# Designing a minibinder for a Microbotryomycetes stress-response A/B barrel domain-containing protein

Target sequence: MSTITHFVAFRYKATTSDAEQHLVGSSFLALQDQCEHPQRGGKYLTVTGGRNNSPEGFAKGFEHAWVVTFASEEDRAYYLDHDPAHLKFKELAGQHIEDLFVFDFEQGVF

Starting binder sequence: NEEMLAGTKAWIKFLERQIEKYEEKYEEAKASGGSSAELSRIARQLEQLRAQLAKDKRLYDELAAQ

Backbone model:
């Protein structure tokens, strides 16, 4: 079994306020504590993330990004398809985002 | 439950907009002489988005049946 990295970036609608963006950003971070594994119990993922502060100018309008780490494909599948905290978060995100970028990988696998 | 239904519906609408954007991207690339590799990448993206949309629609139907 190998660790899976799940990278997500959001570009927000022009109508989304700074406060709403902050709510989305902090709500994504909160998934680390709110998502619980259905069998083992307890936390099964980590989340780090924040606002783009890259000086290079290649963010392409994406404003927030997060990295989620799973221990397995099974854990990722549960998160994506079944976790009620994640499903509720998608409600909030779907109201505010114009576009998203998602890219998943295993360390060192090209 | 009503909040989860509304949220799932909002996410479905978002996915539908993304599919429309990629459908337009495909047609623009085709019209401008895009390579077969480029067209294939966009088509694969659409296939994945449509599969995700189908999953989320099934979730919506399950929640609505409760």
């Amino acid at each position: 079994m190998s660790t899976i990295t799940h990278f997500v970036a959001f570009r927000y609608k022009a109508t989304t306020s700074d406060a709403e963006q902050h709510l989305v950003g902090s709500s994504f971070l909160a998934l680390q504590d709110q998502c619980e594994h259905p069998q083992r119990g307890g936390k099964y993922l980590t989340v780090t993330g924040g606002r783009n502060n890259s000086p290079e100018g290649f963010a392409k309008g994406f404003e927030h990004a997060w990295v989620v780490t799973f221990a397995s494909e099974e854990d990722r599948a549960y998160y994506l398809d079944h976790d009620p905290a994640h499903l509720k978060f998608k409600e909030l995100a779907g109201q505010h985002i114009e576009d998203l970028f998602v890219f998943d990988f295993e360390q060192g696998v090209f | 439950n009503e909040e989860m239904l509304a949220g799932t519906k909002a996410w479905i609408k978002f996915l539908e907009r993304q599919i429309e954007k990629y459908e337009e991207k495909y047609e623009e690339a085709k019209a401008s002489g895009g390579s077969s590799a480029e067209l294939s990448r966009i088509a694969r993206q659409l296939e994945q988005l449509r599969a995700q949309l189908a999953k989320d629609k099934r979730l919506y139907d399950e929640l609505a049946a409760q």

All structures and outcomes here come from computer prediction, not from laboratory measurement.

## Helix 2 opposite target Asp81

Problem: What does Lys55→Phe/Leu59→Asn do in the binder's second helix?

Solution: Predicted binding stays about level, so the starting sequence remains the working design. Phe55 replaces a salt bridge to target Asp81 with packing against it, while Asn59 only grazes target Leu87, which leucine rested against. The two effects may be small or may cancel.

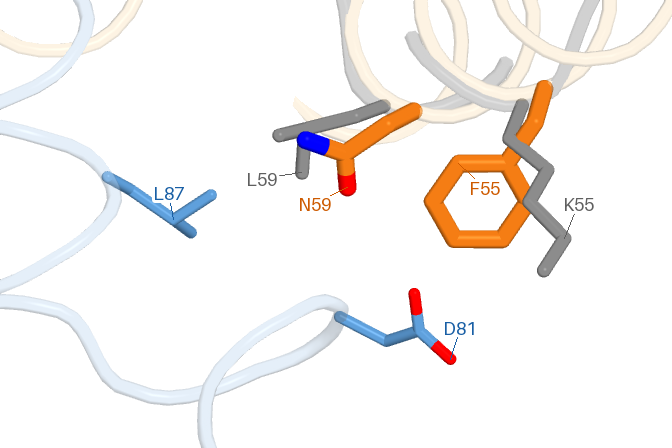
Lys55→Phe/Leu59→Asn near target Asp81 and Leu87, with old side chains gray, new ones orange and target residues blue. Throughout, dashed lines are the polar contacts of just the one model drawn; the description keeps to bonds found in a majority of the models.

Problem: How does Leu59→Gln fare alone?

Solution: It is predicted to bind more tightly and becomes the working design. Glutamine keeps the contact with target Leu87, lies against target Asp81 and hydrogen-bonds to its backbone. Reaching this additional residue probably helps.

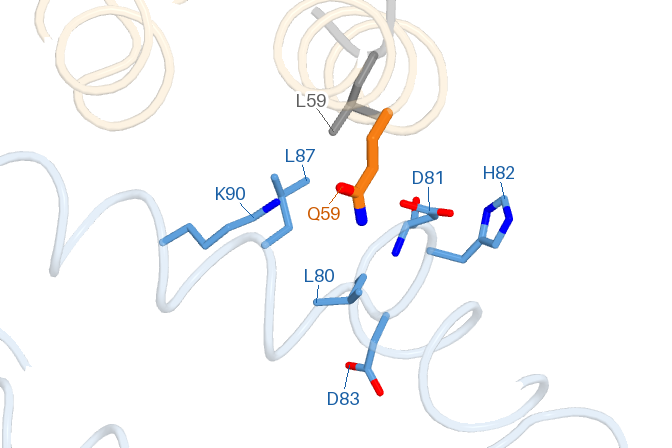
Leu59→Gln near target Asp81 and Leu87.

## Mid-helix 1 and the neighbouring helix 2

Problem: What follows from Trp11→Asp in helix 1?

Solution: The modelled interface deteriorates sharply, and the change is rejected. Tryptophan covered target Lys90, Ile97 and Leu100, whereas the variant cannot be placed reliably. A short, charged side chain is probably a poor fit for this largely nonpolar patch.

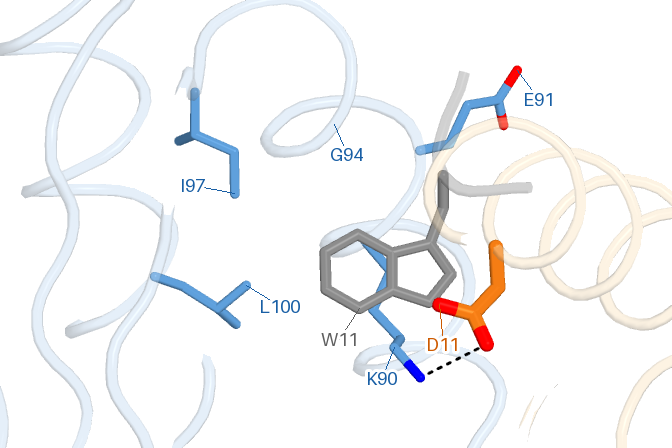
Trp11→Asp near target Lys90, Ile97 and Leu100.

Problem: What is the effect of Glu27→Ala/Gln59→Ile?

Solution: Predicted binding hardly moves, and the working design stays. Binder position 27 makes no lasting target contact in either form. Ile59 still leans on target Asp81 but gives up the hydrogen bond and target Leu87, suggesting that neither is essential at this position.

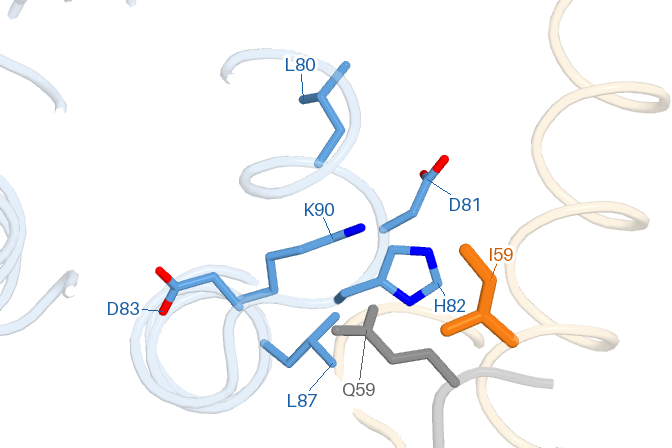
Gln59→Ile near target Asp81 and Leu87.

Problem: How does the binder respond to Trp11→Gln/Arg17→Thr?

Solution: It is predicted to bind far worse, so the pair is dropped. Threonine removes a positive charge near target Lys13, but the binder again has no dependable placement. Losing tryptophan's broad surface is the likely cause, given the aspartate result, although these changes are not separated.

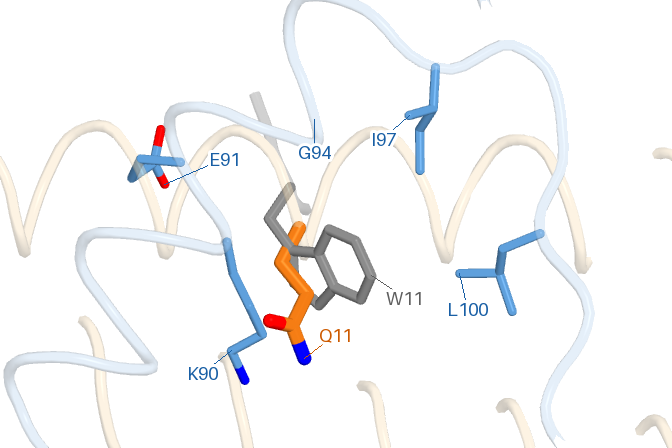
Trp11→Gln, laid onto the earlier design's pose, near target Lys90, Ile97 and Leu100.

Problem: What happens with Phe14→Thr/Tyr60→Phe?

Solution: The modelled interaction gets weaker, and neither change is kept. Phe14 spanned target Ile97, Asp99 and Leu100, while threonine reaches only Ile97. Binder Lys21 also switches from target Glu98 to Asp99. Position 60 has no persistent target contact, so the smaller residue at 14 is the likelier cause.

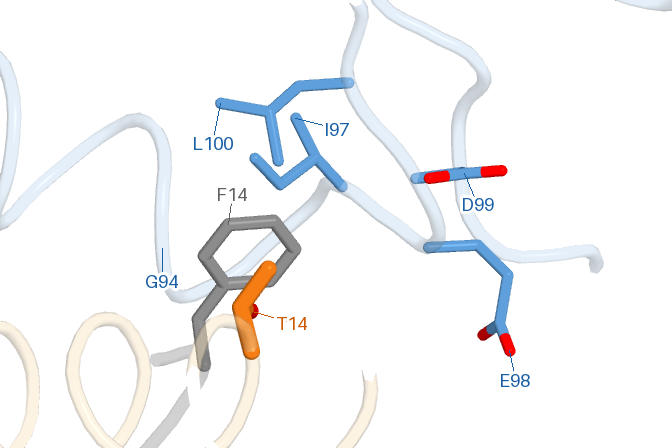
Phe14→Thr near target Ile97, Asp99 and Leu100.

Problem: Where does Gln18→Leu/Gln59→Ile lead?

Solution: The pair is predicted to boost binding and joins the working design. Leu18 gives up a hydrogen bond to the backbone of target Glu98 and lightly brushes the target's 98–100 stretch. Binder Phe14 gains contact with Glu98, and binder Lys21 moves its salt bridge to Asp99. Ile59 again touches just target Asp81. Its earlier neutral showing points toward Leu18, but neither change is tested alone.

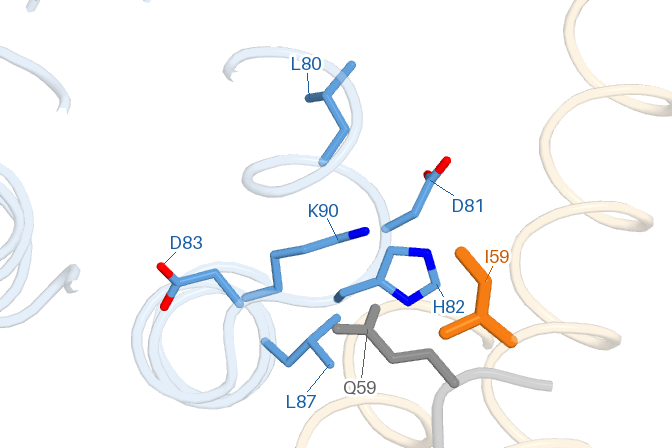
Gln59→Ile near target Asp81 and Leu87.

## Facing the target's helical surface

Problem: What does Thr8→Val do in helix 1?

Solution: The modelled interface improves, and valine is carried forward. Threonine skimmed target Glu91, whereas valine settles against target Leu87. Binder Glu3 and Met4 gain packing with target Lys88, and binder Trp11 with target Ala93, though binder Asp56 loses its salt bridge to target Lys90. Swapping a hydroxyl for a methyl plausibly suits the leucine neighbour.

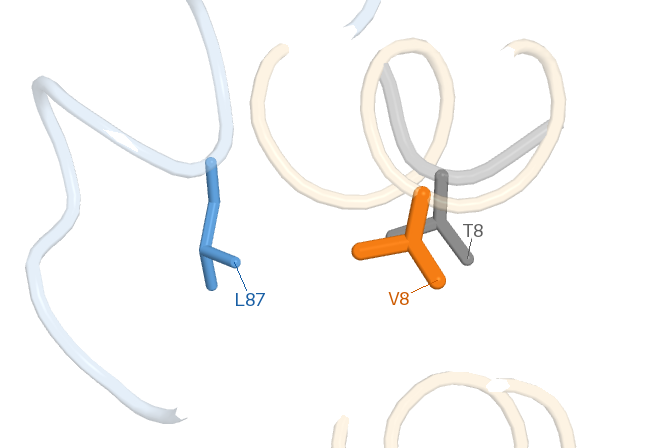
Thr8→Val near target Leu87.

Problem: What comes of Lys55→Gly in helix 2?

Solution: This design is predicted to bind much more weakly and is discarded. The salt bridge to target Asp81 disappears, as do contacts from binder Met4 to target Lys88 and binder Trp11 to target Ala93. Since phenylalanine was tolerated in an earlier pair, the cost may lie in having no side chain to reach Asp81, or in glycine loosening the helix.

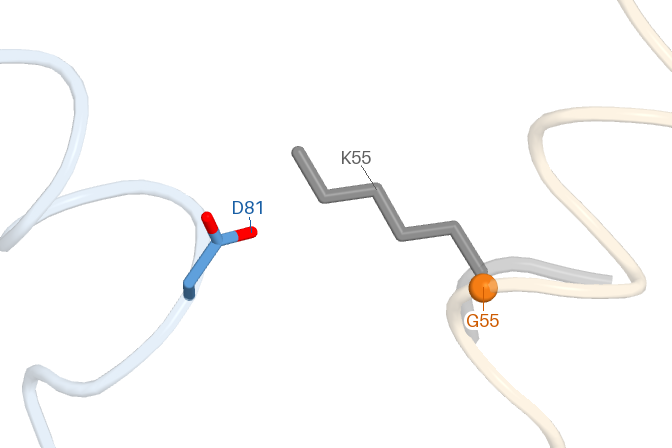
Lys55→Gly near target Asp81.

## Along the binding face of helix 1

Problem: How does Phe14→Tyr compare with the working design?

Solution: It is predicted to diminish binding greatly, so phenylalanine stays. Tyrosine retains target Ile97 and Leu100 but loses Gly94, Glu98 and Asp99, and binder Leu18 also leaves Asp99. The added hydroxyl probably cannot be accommodated without shifting the ring.

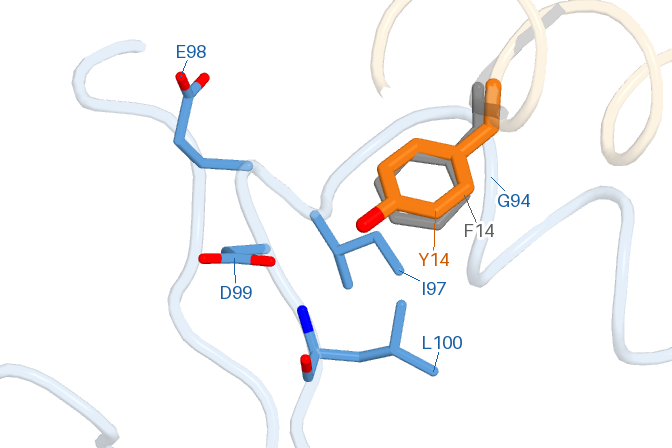
Phe14→Tyr near target Gly94 and Ile97 through Leu100.

Problem: What does Ala10→Tyr bring?

Solution: The modelled interaction is essentially unchanged, and alanine remains. Tyrosine keeps the contact with target Glu91 and extends to target Gln95. Touching these polar side chains apparently adds little.

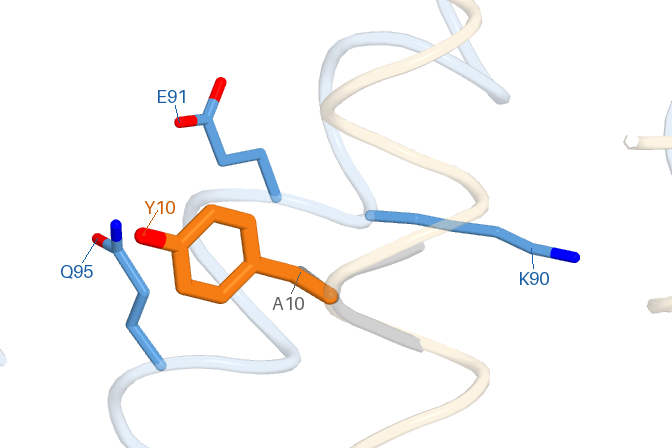
Ala10→Tyr near target Glu91 and Gln95.

Problem: What is the result of Met4→Trp?

Solution: The design is predicted to bind far worse and is set aside. Methionine lay across target Pro84, Leu87 and Lys88, but tryptophan misses Lys88. Binder Val8 also loses target Leu87, and binder Trp11 loses target Ala93. The rigid ring may push the helix out of position where a flexible chain could adapt.

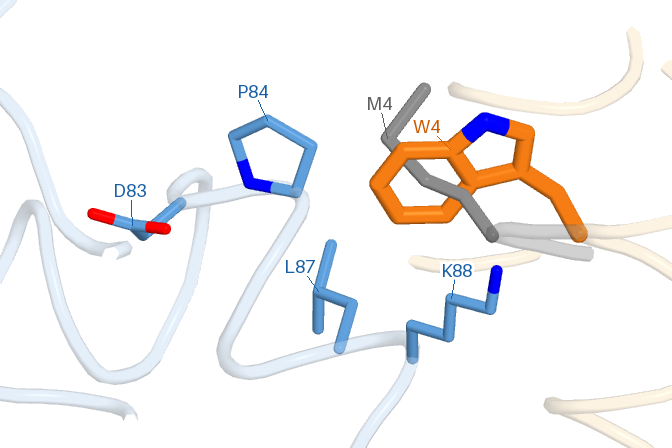
Met4→Trp near target Pro84, Leu87 and Lys88.

Problem: And what of Met4→Ile/Lys55→Leu?

Solution: The modelled interface deteriorates markedly, leaving the working design as it was. Branched Ile4 also misses target Lys88, Leu55 makes only glancing contact with target Asp81 in place of the salt bridge, and binder Phe14 loses target Asp99. Either change could be responsible.

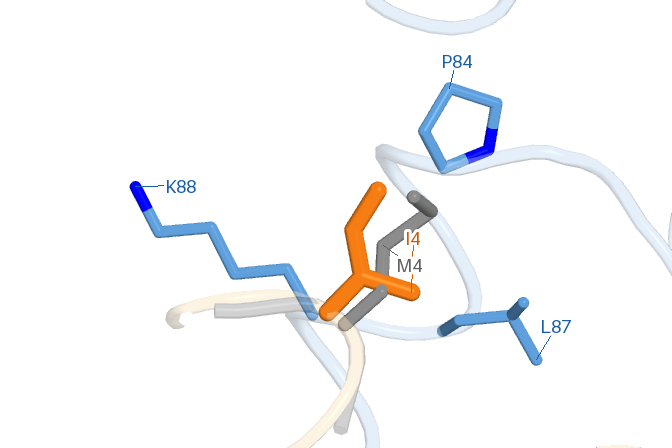
Met4→Ile near target Pro84, Leu87 and Lys88.

## Around target Lys88 and Glu91

Problem: How does Ala6→Arg/Asp56→Asn perform?

Solution: It is predicted to bind better, and both changes enter the working design. Alanine scarcely reached target Glu91, while arginine lies against it and forms a salt bridge. Position 56 stays in faint contact with target Lys90, and binder Arg17 gains a hydrogen bond to the backbone of target Ile97. Fuller contact with Glu91 may help, but credit cannot be divided between the changes.

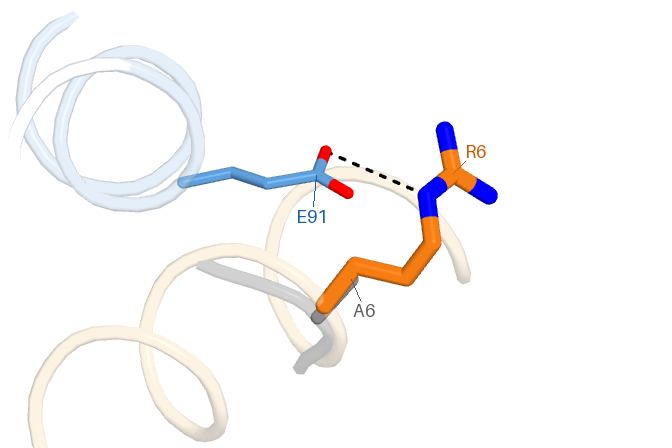
Ala6→Arg near target Glu91.

Problem: What happens when Gly7→Asn adds a side chain?

Solution: The modelled interaction gets weaker, so glycine is retained. Asparagine presses against target Leu87, Lys88 and Glu91, which glycine only skirted. However, binder Glu3 and Met4 lose their packing with Lys88, and binder Arg6 its packing with Glu91. Despite new contacts from binder Lys21 and Tyr22 farther along, the side chain seems to wedge the helices apart.

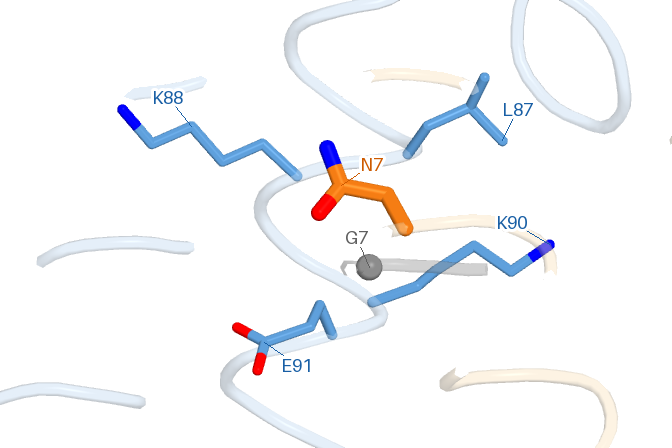
Gly7→Asn near target Leu87, Lys88, Lys90 and Glu91.

Problem: What difference does Arg6→Val make?

Solution: Predicted binding holds steady, and arginine stays in the working design. Valine still contacts target Glu91 without the salt bridge, so the charge pairing appears dispensable.

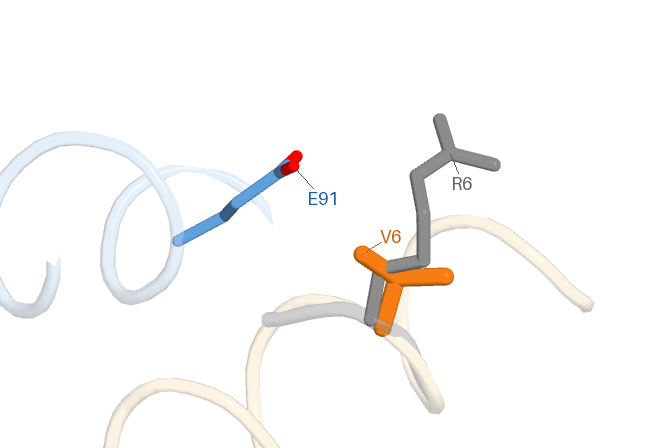
Arg6→Val near target Glu91.

Problem: How does Glu3→Gln turn out?

Solution: The modelled interface is about as good as before, and the change is not adopted. Glutamine loses the salt bridge to target Lys88 but still lies alongside it. Here too, contact may matter more than charge.

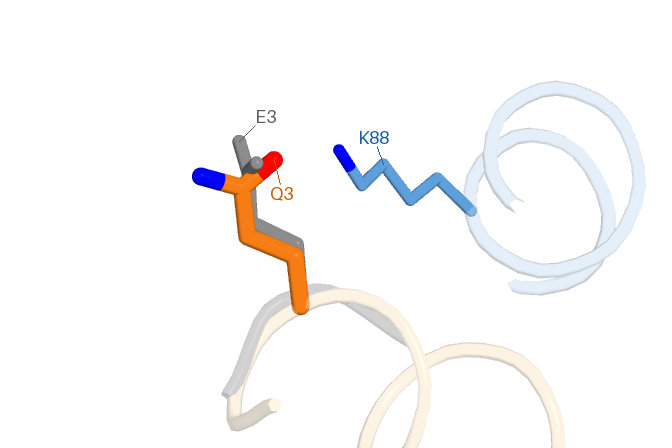
Glu3→Gln near target Lys88.

Problem: What does Ala10→Tyr do now that Arg6 and Asn56 are present?

Solution: Again it leaves predicted binding much the same, and alanine is kept. Tyrosine adds target Gln95 to the existing Glu91 contact, with no evident benefit.

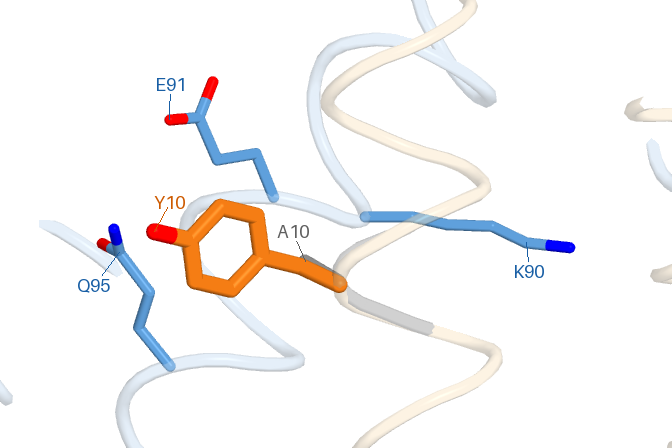
Ala10→Tyr near target Glu91 and Gln95.

## The whole interface

The best design overall carries Ala6→Arg/Thr8→Val/Gln18→Leu/Asp56→Asn/Leu59→Ile. It is predicted to bind far more tightly than the starting binder, and its interface is modelled with confidence.

Final binder sequence: NEEMLRGVKAWIKFLERLIEKYEEKYEEAKASGGSSAELSRIARQLEQLRAQLAKNKRIYDELAAQ

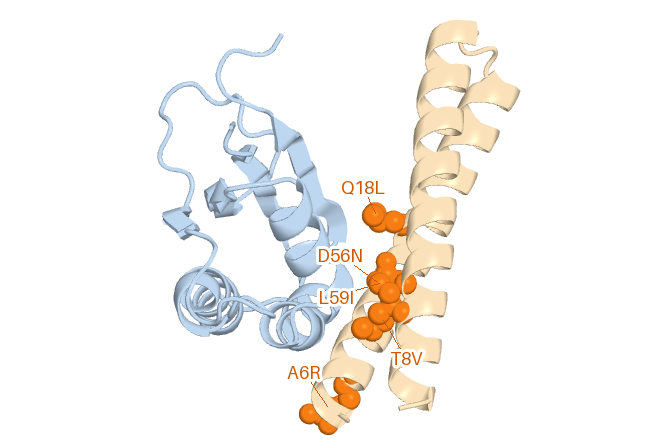
The final complex, with the target pale blue, the binder pale orange and side chains that differ from the start as orange spheres.

The predictions favor a closely fitted, mostly nonpolar face on helix 1. Binder Trp11 and Phe14 cover the target patch around Gly94, Ile97 and Leu100. Smaller polar replacements are best avoided at both positions, as is tyrosine at 14. Against the target's Pro84–Glu91 stretch, the predictions favor flexible Met4, nonpolar Val8 and tiny Gly7, and disfavor tryptophan at 4 or asparagine at 7. Leu18, beside target Asp99, has support only as part of a pair.

On helix 2, the predictions favor side chains that reach target Asp81: lysine at 55, where glycine should be avoided, and glutamine or isoleucine at 59. Binder positions 3, 6 and 10 look more forgiving, since neither the salt bridges at 3 and 6 nor extra bulk at 10 makes much difference to predicted binding.